A lysine in a loop of the target, an archaeal ArsR family transcriptional regulator, stands out in the site covered by this nanobody: it is modelled with an acidic side chain paired to its charge and hydrophobic side chains around it. Everything said here about structures and binding comes from computational prediction, not measurement.

Target sequence: MDKEREVASIFKALSDENRVKIVEFLREGERCVCEIVPFIGTSQSNVSQHLRVLREAGVIDYRRDGKKIMYFVVFKDVFDILDTVYATTTQMMNASE

Starting nanobody, numbered sequentially along the chain: QVQLQESGGGLVQAGGSLRLSCAVSGSIFELYYTDWYRQAPGKQRELVASLGSSGSTKYADSVKGRFTITRDNAKNTVYLQMNSLKPEDTAVYYCHAIVRRSPYTIRLYGYWGQGTQVTVSS

Co-folded model of the target and the binder:
């Protein structure tokens, strides 16, 4: 398996505003689908598709907790990637002023 | 197969200490992240402490300064030293390990232990 293909798959999964929001919502711990859907504010079927894309890329996973499905991040370094982009964006906004 | 075995839980008086251990066994290439979570009755499982492969650590605000996470890579064992325990720390504590199973893929796999009960009496 080509590792570059696996890396590209991760970035492809992150190339969506709502999928970034889902990942950010999971930063401090696991969340159930019942919390993720209203947080994102789109349809349940749309959120489920986003969760599937993120899981198939290996960014997130889930466990069952009784009747609830709890999602969490497995690719923990995603937050360092996001934080780097946020820091760069802030610097660019400050510099353009 | 990868298995996690927690130990070290029990009953302790407030102000006391406990050390939890989590032994990771099975076919693993690398421990990527090793975490401790806890779950009190009727509450969601919350992250308590996290330790990355680079040695970076993260703690929940409620345990900072009291809990310390460490790992012995030779034994594939992660520890949680819990000092100055409070009744609010009462929970089932779960080990969560994220591993690479092969040097030929970047794919990560998460495994949960069965939990160990920590009870802090006043």
């Amino acid at each position: 398996m080509d590792k570059e293909r696996e890396v590209a798959s991760i970035f492809k999964a992150l190339s969506d505003e709502n999928r970034v929001k889902i990942v950010e919502f999971l930063r401090e711990g696991e969340r159930c689908v019942c919390e993720i859907v209203p947080f994102i504010g789109t349809s349940q079927s749309n959120v489920s598709q986003h969760l599937r894309v993120l899981r198939e890329a290996g960014v997130i996973d889930y466990r069952r907790d009784g009747k609830k499905i709890m999602y969490f991040v497995v690719f923990k370094d995603v937050f360092d990637i996001l934080d780097t982009v946020y820091a760069t964006t802030t610097q660019m906004m400050n510099a353009s002023e | 197969q990868v298995q996690l075995q927690e130990s070290g839980g029990g009953l302790v008086q407030a102000g006391g200490s406990l050390r939890l251990s989590c032994a990771v066994s099975g076919s693993i290439f690398e421990l990527y992240y090793t975490d401790w979570y806890r779950q009190a009755p009727g509450k969601q499982r919350e992250l308590v402490a996290s330790l990355g492969s680079s040695g970076s650590t993260k703690y929940a605000d409620s345990v900072k300064g009291r809990f310390t996470i460490t790992r012995d890579n030779a034994k594939n064992t992660v520890y949680l030293q819990m000092n100055s325990l409070k009744p609010e720390d009462t929970a089932v504590y779960y080990c969560h390990a994220i591993v690479r199973r092969s040097p030929y893929t970047i794919r990560l796999y998460g495994y949960w232990g069965q939990g160990t009960q920590v009870t802090v009496s006043s």

That lysine is the target's Lys76, which meets the binder's Tyr32, Tyr33 and Asp35 in CDR1 and Ile98 in CDR3. Further along, CDR3 reaches a target helix carrying Lys3, Glu6 and Val7, while the framework lies against the target's Glu30, Arg63 and Phe72. Each variant is built on and compared with the template, the best design up to that point.

With tryptophan in place of Tyr33 in CDR1 and valine in place of His96 in CDR3, predicted affinity is higher. Trp33 rests on the target's Lys76 as the tyrosine did, and its larger ring may cover more of the lysine's hydrocarbon stem. Val96 gives up the histidine's contact with the target's Phe72 and finds no lasting partner. Neither mutation can be credited separately, and both enter the template.

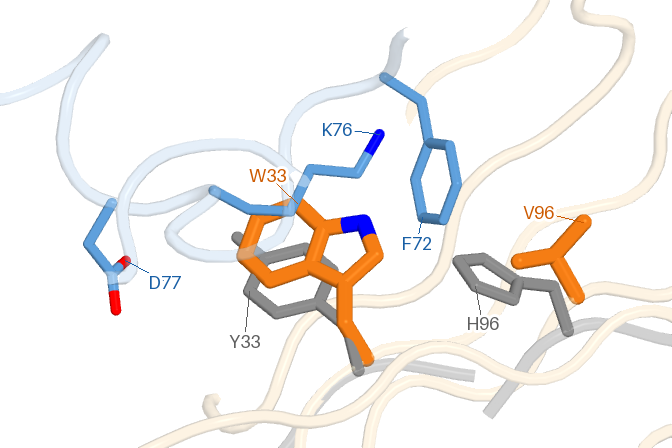
Tryptophan in place of Tyr33 and valine in place of His96 near the target's Phe72, Lys76 and Asp77, with old side chains gray, new ones orange and target residues blue. In every panel, a dashed line is a polar contact in that particular model; a bond that most other predictions lack is treated as absent in the text.

Tryptophan in place of Pro103 in CDR3 is predicted to be neutral. Both residues hydrogen-bond to the target's Lys3 through the backbone, which may explain why the side chain makes so little difference. The template keeps proline.

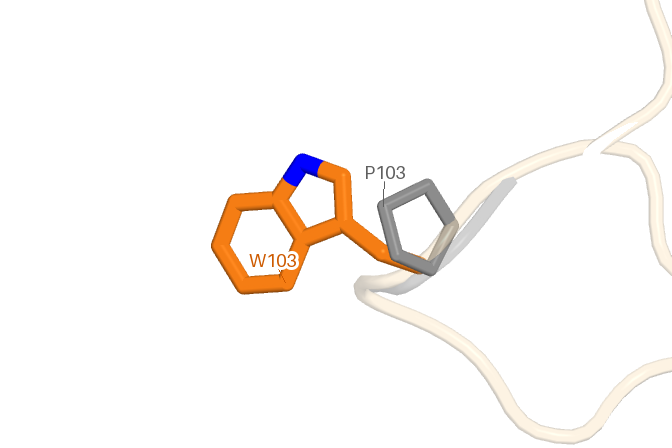
Tryptophan in place of Pro103, with no target residue near enough to be drawn.

Aspartate in place of Leu108, also in CDR3, leaves the ranking about the same. Leucine lies against the target's Val74 and Phe75, which aspartate only grazes. New contacts from the binder's Tyr37 and Arg45 to the target's Glu30 may compensate, or this hydrophobic contact may contribute little. The mutation is not retained.

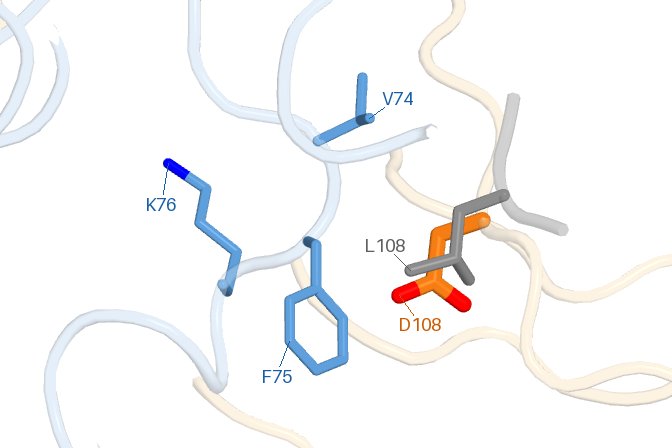
Aspartate in place of Leu108 beside the target's Val74, Phe75 and Lys76.

A variant with threonine in place of both Tyr32 in CDR1 and Gly110 in CDR3 ranks far lower. Tyr32 lies against the target's Lys76 and Asp77, hydrogen-bonding to their backbone and to Asp77 itself, whereas the shorter threonine holds no contact. Thr110 gains packing on the target's Phe72, and the binder's Arg100 comes near the like charge of the target's Lys3. Losing the tyrosine is a plausible cause, though it is not isolated.

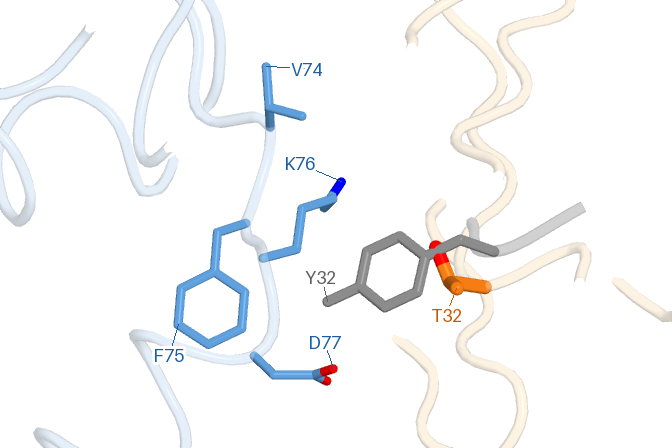
Threonine in place of Tyr32 beside the target's Val74, Phe75, Lys76 and Asp77.

Glutamine in place of Asp35 in CDR1 is predicted to be strongly deleterious. Aspartate forms a salt bridge with the target's Lys76, and without it the nanobody cannot be placed reliably on the target. Glutamine is polar but longer and uncharged, so this single mutation suggests that the lysine needs a closely fitting negative partner.

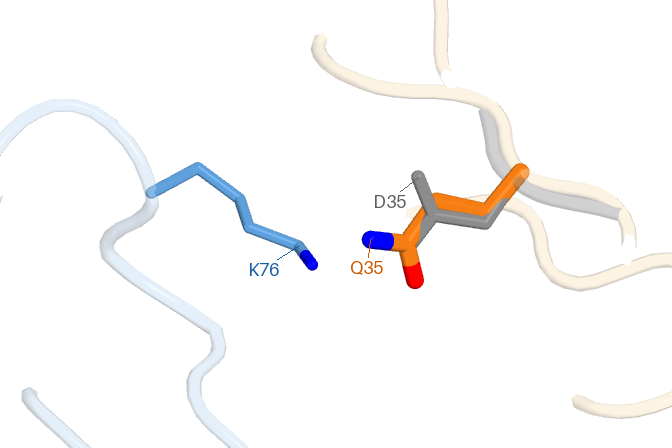
Glutamine in place of Asp35, overlaid on the template's pose, with the target's Lys76.

Combining phenylalanine in place of Tyr32 with glutamine in place of Asp35 gives much weaker predicted binding. The binding arrangement is again uncertain. Phenylalanine keeps the ring and lacks the hydrogen-bonding hydroxyl, but Gln35 alone produces a similar result, so the hydroxyl's value cannot be judged.

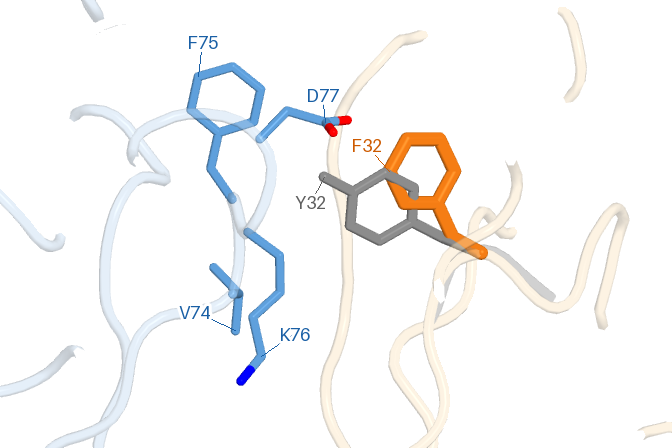
Phenylalanine in place of Tyr32, overlaid on the template's pose, with the target's Val74 through Asp77.

Predicted affinity is far lower with aspartate in place of Tyr32 and phenylalanine in place of Trp33. No dependable pose emerges. In the template's arrangement, Asp32 would put a negative charge near the target's Asp77, and Phe33 would offer the target's Lys76 a smaller ring. Either could contribute.

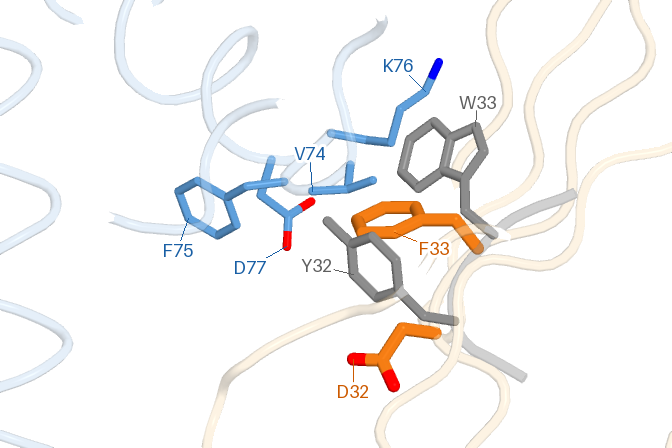
Aspartate in place of Tyr32 and phenylalanine in place of Trp33, with the target's Val74 through Asp77.

Lysine in place of Ile106 in CDR3 leaves predicted binding essentially unchanged. Isoleucine packs against the target's Lys3, Glu6 and Val7 and makes a backbone hydrogen bond to Glu6, while lysine keeps only the packing on Glu6. The binder's Pro103, Thr105 and Arg107 also lose hydrogen bonds. A long, positive side chain beside the glutamate may offset these losses, although no salt bridge appears. Isoleucine stays in the template.

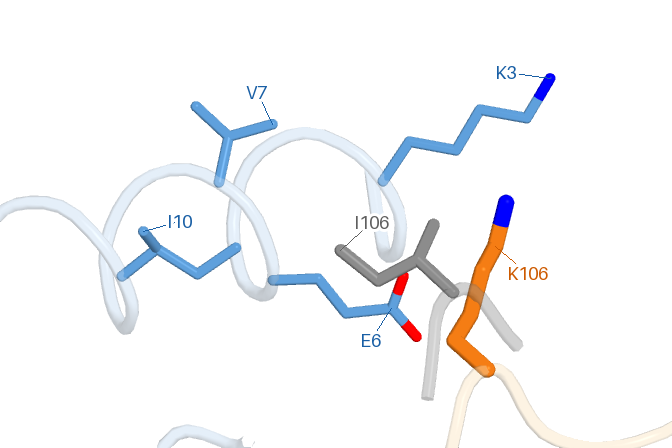
Lysine in place of Ile106 beside the target's Lys3, Glu6, Val7 and Ile10.

The variant carrying glutamate in place of Trp33 and tyrosine in place of Pro103 ranks worse. Glu33 still lies against the target's Lys76 and adds a salt bridge to it, and Tyr103 keeps the backbone bond to the target's Lys3. Since position 103 tolerates tryptophan, position 33 is the likelier cause. A lysine already paired with the binder's Asp35 may gain more from an aromatic cover than from another acid.

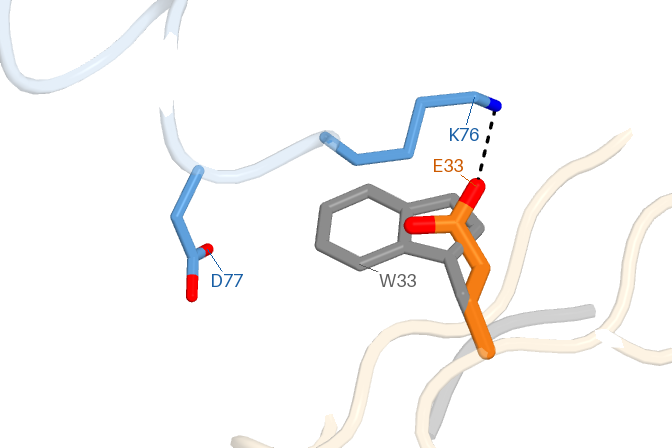
Glutamate in place of Trp33 beside the target's Lys76 and Asp77.

Aspartate in place of Tyr104 in CDR3 is predicted to be beneficial. The tyrosine merely brushes the target's Met1 and Lys3, and the aspartate brushes only Lys3, so direct contacts do not explain the gain. Longer-range attraction to that lysine is one possibility. Asp104 joins Trp33 and Val96 in the template.

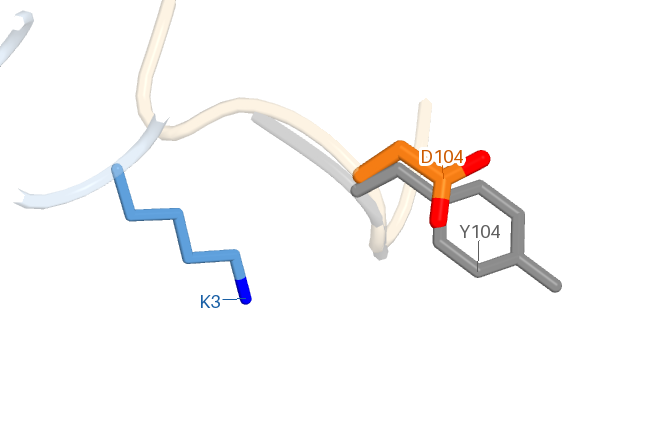
Aspartate in place of Tyr104 near the target's Lys3.

With histidine in place of Tyr32 and leucine in place of Asp35, the design ranks far worse. Its position on the target is unresolved. Leucine cannot balance the charge of the target's Lys76, which agrees with the glutamine result, and histidine has a shorter reach than tyrosine. Their effects cannot be separated.

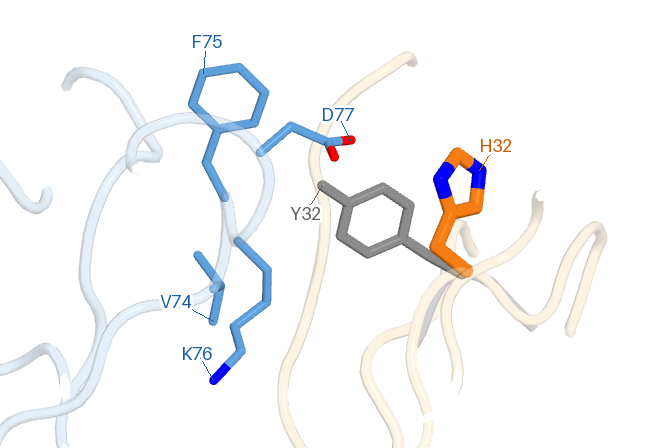
Histidine in place of Tyr32, overlaid on the template's pose, with the target's Val74 through Asp77.

Predicted binding is weaker with lysine in place of Tyr32 and glycine in place of Leu108. Despite its opposite charge, Lys32 hardly meets the target's Asp77 and reproduces none of the tyrosine's hydrogen bonds. Gly108 keeps only a faint contact with the target's Val74. Elsewhere, the binder's Ser50 gains a hydrogen bond to the target's Lys76, and its Lys58 approaches the like charge of the target's Arg27. The earlier tolerance of aspartate at 108 points tentatively to position 32.

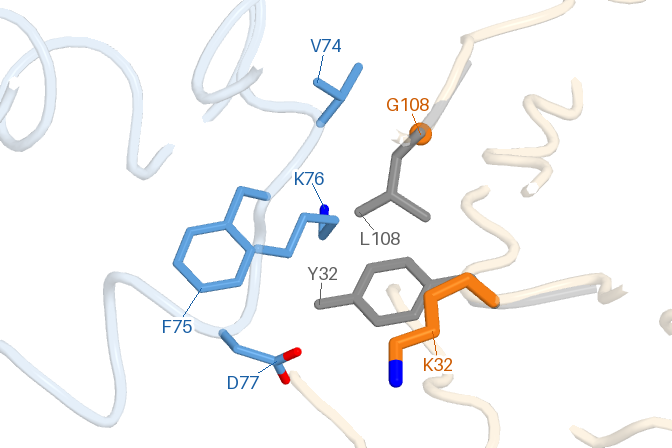
Lysine in place of Tyr32 and glycine in place of Leu108, with the target's Val74 through Asp77.

Proline in place of Trp33, together with serine in place of Thr105 in CDR3, lowers predicted affinity sharply. The complex has no reliable arrangement. Serine retains a hydroxyl that could in principle bond to the target's Glu6 as threonine does. Proline, which removes the ring over the target's Lys76 and constrains the CDR1 backbone, is therefore the more suspect mutation.

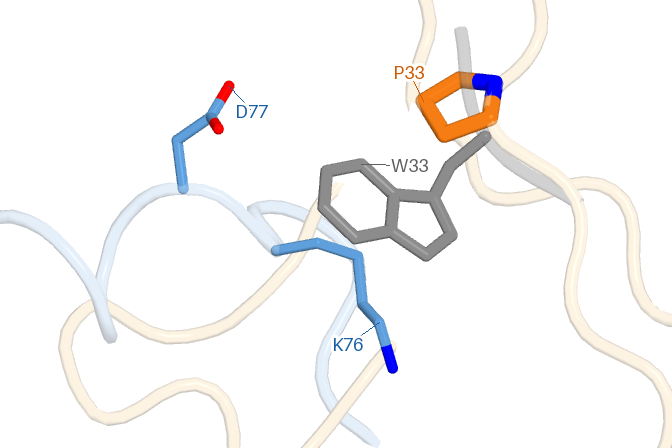
Proline in place of Trp33, overlaid on the template's pose, with the target's Lys76 and Asp77.

Glycine in place of Ile106 ranks lower. Packing on the target's Lys3, Glu6 and Val7 dwindles to a marginal contact with Glu6, and the binder's Pro103 and Arg107 lose hydrogen bonds. The neutral lysine variant also loses bonds from those residues, so the difference more likely lies in having a side chain against the helix, or in glycine's added flexibility.

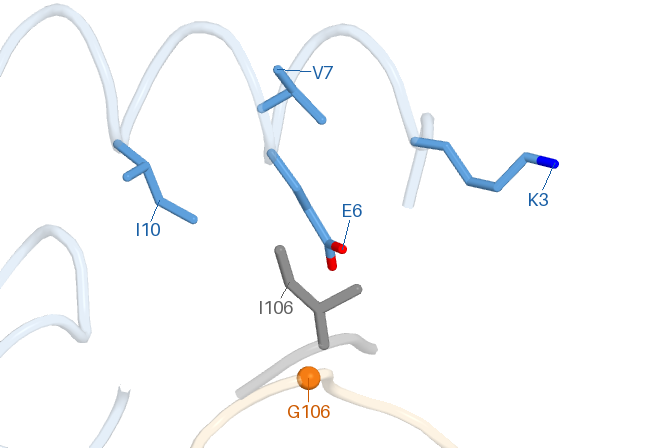
Glycine in place of Ile106 beside the target's Lys3, Glu6, Val7 and Ile10.

Methionine in place of Tyr32 with tyrosine in place of Asp104 is predicted to be highly deleterious. Met32 makes no persistent contact where the tyrosine engaged the target's Lys76 and Asp77, and Tyr104 returns to skimming the target's Met1 and Lys3. Reversing the favorable mutation at 104 presumably accounts for part of the drop, and the missing ring and hydroxyl at 32 may account for the rest.

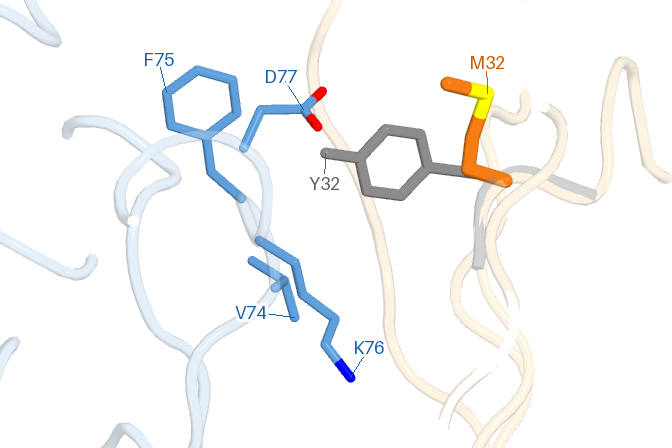
Methionine in place of Tyr32 beside the target's Val74, Phe75, Lys76 and Asp77.

When tryptophan is put in place of both Asp35 and Ile106, predicted binding is far weaker. No trustworthy pose is found. Removing the salt bridge to the target's Lys76 could be enough to explain this, so it remains unclear whether the target's helix accepts a bulky ring at 106.

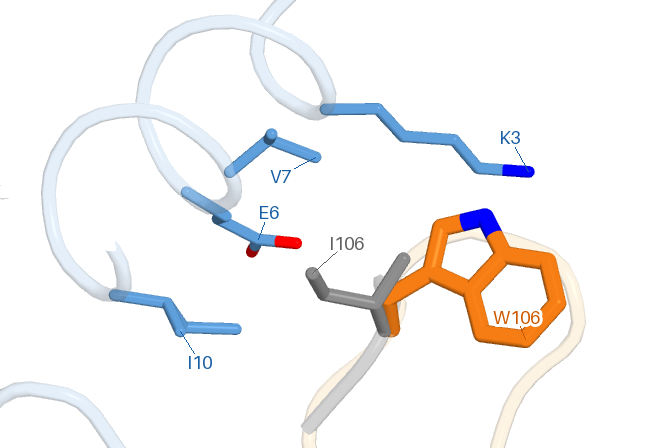
Tryptophan in place of Ile106, overlaid on the template's pose, with the target's Lys3, Glu6, Val7 and Ile10.

Glutamine in place of Ile98 and glycine in place of Pro103, both in CDR3, yield a variant that ranks much lower. Its placement is uncertain. Ile98 sits against the target's Val74 and Lys76, where a polar amide may suit the hydrocarbon surfaces poorly. Glycine could also loosen the loop, so the cause is not established.

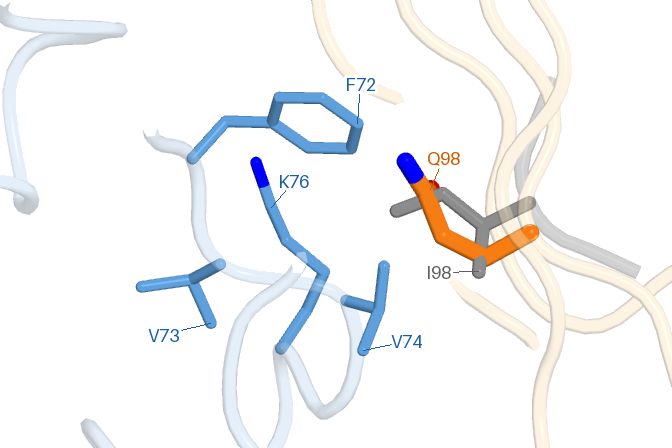
Glutamine in place of Ile98 beside the target's Phe72, Val73, Val74 and Lys76.

Predicted affinity is much lower with arginine in place of Ile98 and glycine in place of Asp104. Here too the pose is ill defined. Arginine would bring a large positive group next to the target's Lys76, and glycine removes the favorable aspartate. Both variants at 98 are consistent with a hydrophobic preference, but neither tests it alone.

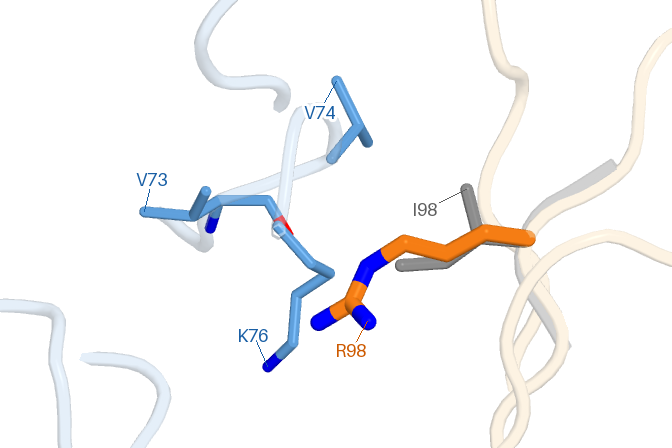
Arginine in place of Ile98, overlaid on the template's pose, with the target's Val73, Val74 and Lys76.

With phenylalanine in place of Pro103 and proline in place of Leu108, predicted binding is stronger. Phe103 keeps the backbone bond to the target's Lys3, and Pro108 lies against the target's Val74 and Phe75 as leucine did. These unchanged contacts do not explain the gain. Proline may stiffen CDR3 in a suitable shape, but neither mutation is tested separately. Both are retained.

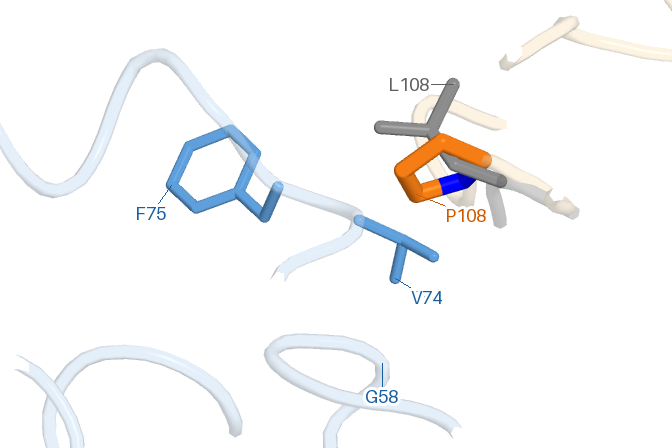
Proline in place of Leu108 beside the target's Gly58, Val74 and Phe75.

This variant is the best design overall, carrying Trp33, Val96, Phe103, Asp104 and Pro108. It ranks far higher than the starting nanobody, and its interface is predicted with confidence.

Final sequence: QVQLQESGGGLVQAGGSLRLSCAVSGSIFELYWTDWYRQAPGKQRELVASLGSSGSTKYADSVKGRFTITRDNAKNTVYLQMNSLKPEDTAVYYCVAIVRRSFDTIRPYGYWGQGTQVTVSS

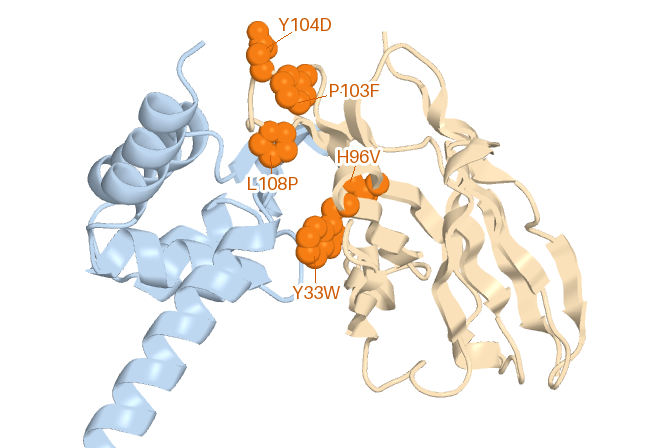
The final complex, with the target pale blue, the binder pale orange and side chains that differ from the start shown as orange spheres.

The predictions favor a binder that surrounds the target's Lys76, with aspartate at 35 to pair with its charge, an aromatic ring at 33, and isoleucine at 98 against both the lysine and the target's Val74. They also favor tyrosine at 32, bonding to the target's Asp77 and the adjacent backbone. Of these positions, only 35 is supported by a single mutation. In CDR3, the preferred designs have a substantial side chain at 106 against the target's Glu6, aspartate at 104 near its Lys3, and phenylalanine at 103 combined with proline at 108, although 103 and 108 each tolerate other residues. The modelled interface also retains the binder's Lys58 paired with the target's Glu28, and its Trp112 against the target's Glu30, Arg63 and Phe72, neither of which is varied here. The predictions argue against removing the charge at 35 or placing glycine at 106 and, less directly, against replacing Tyr32, giving up the ring at 33, or putting a polar or positive side chain at 98.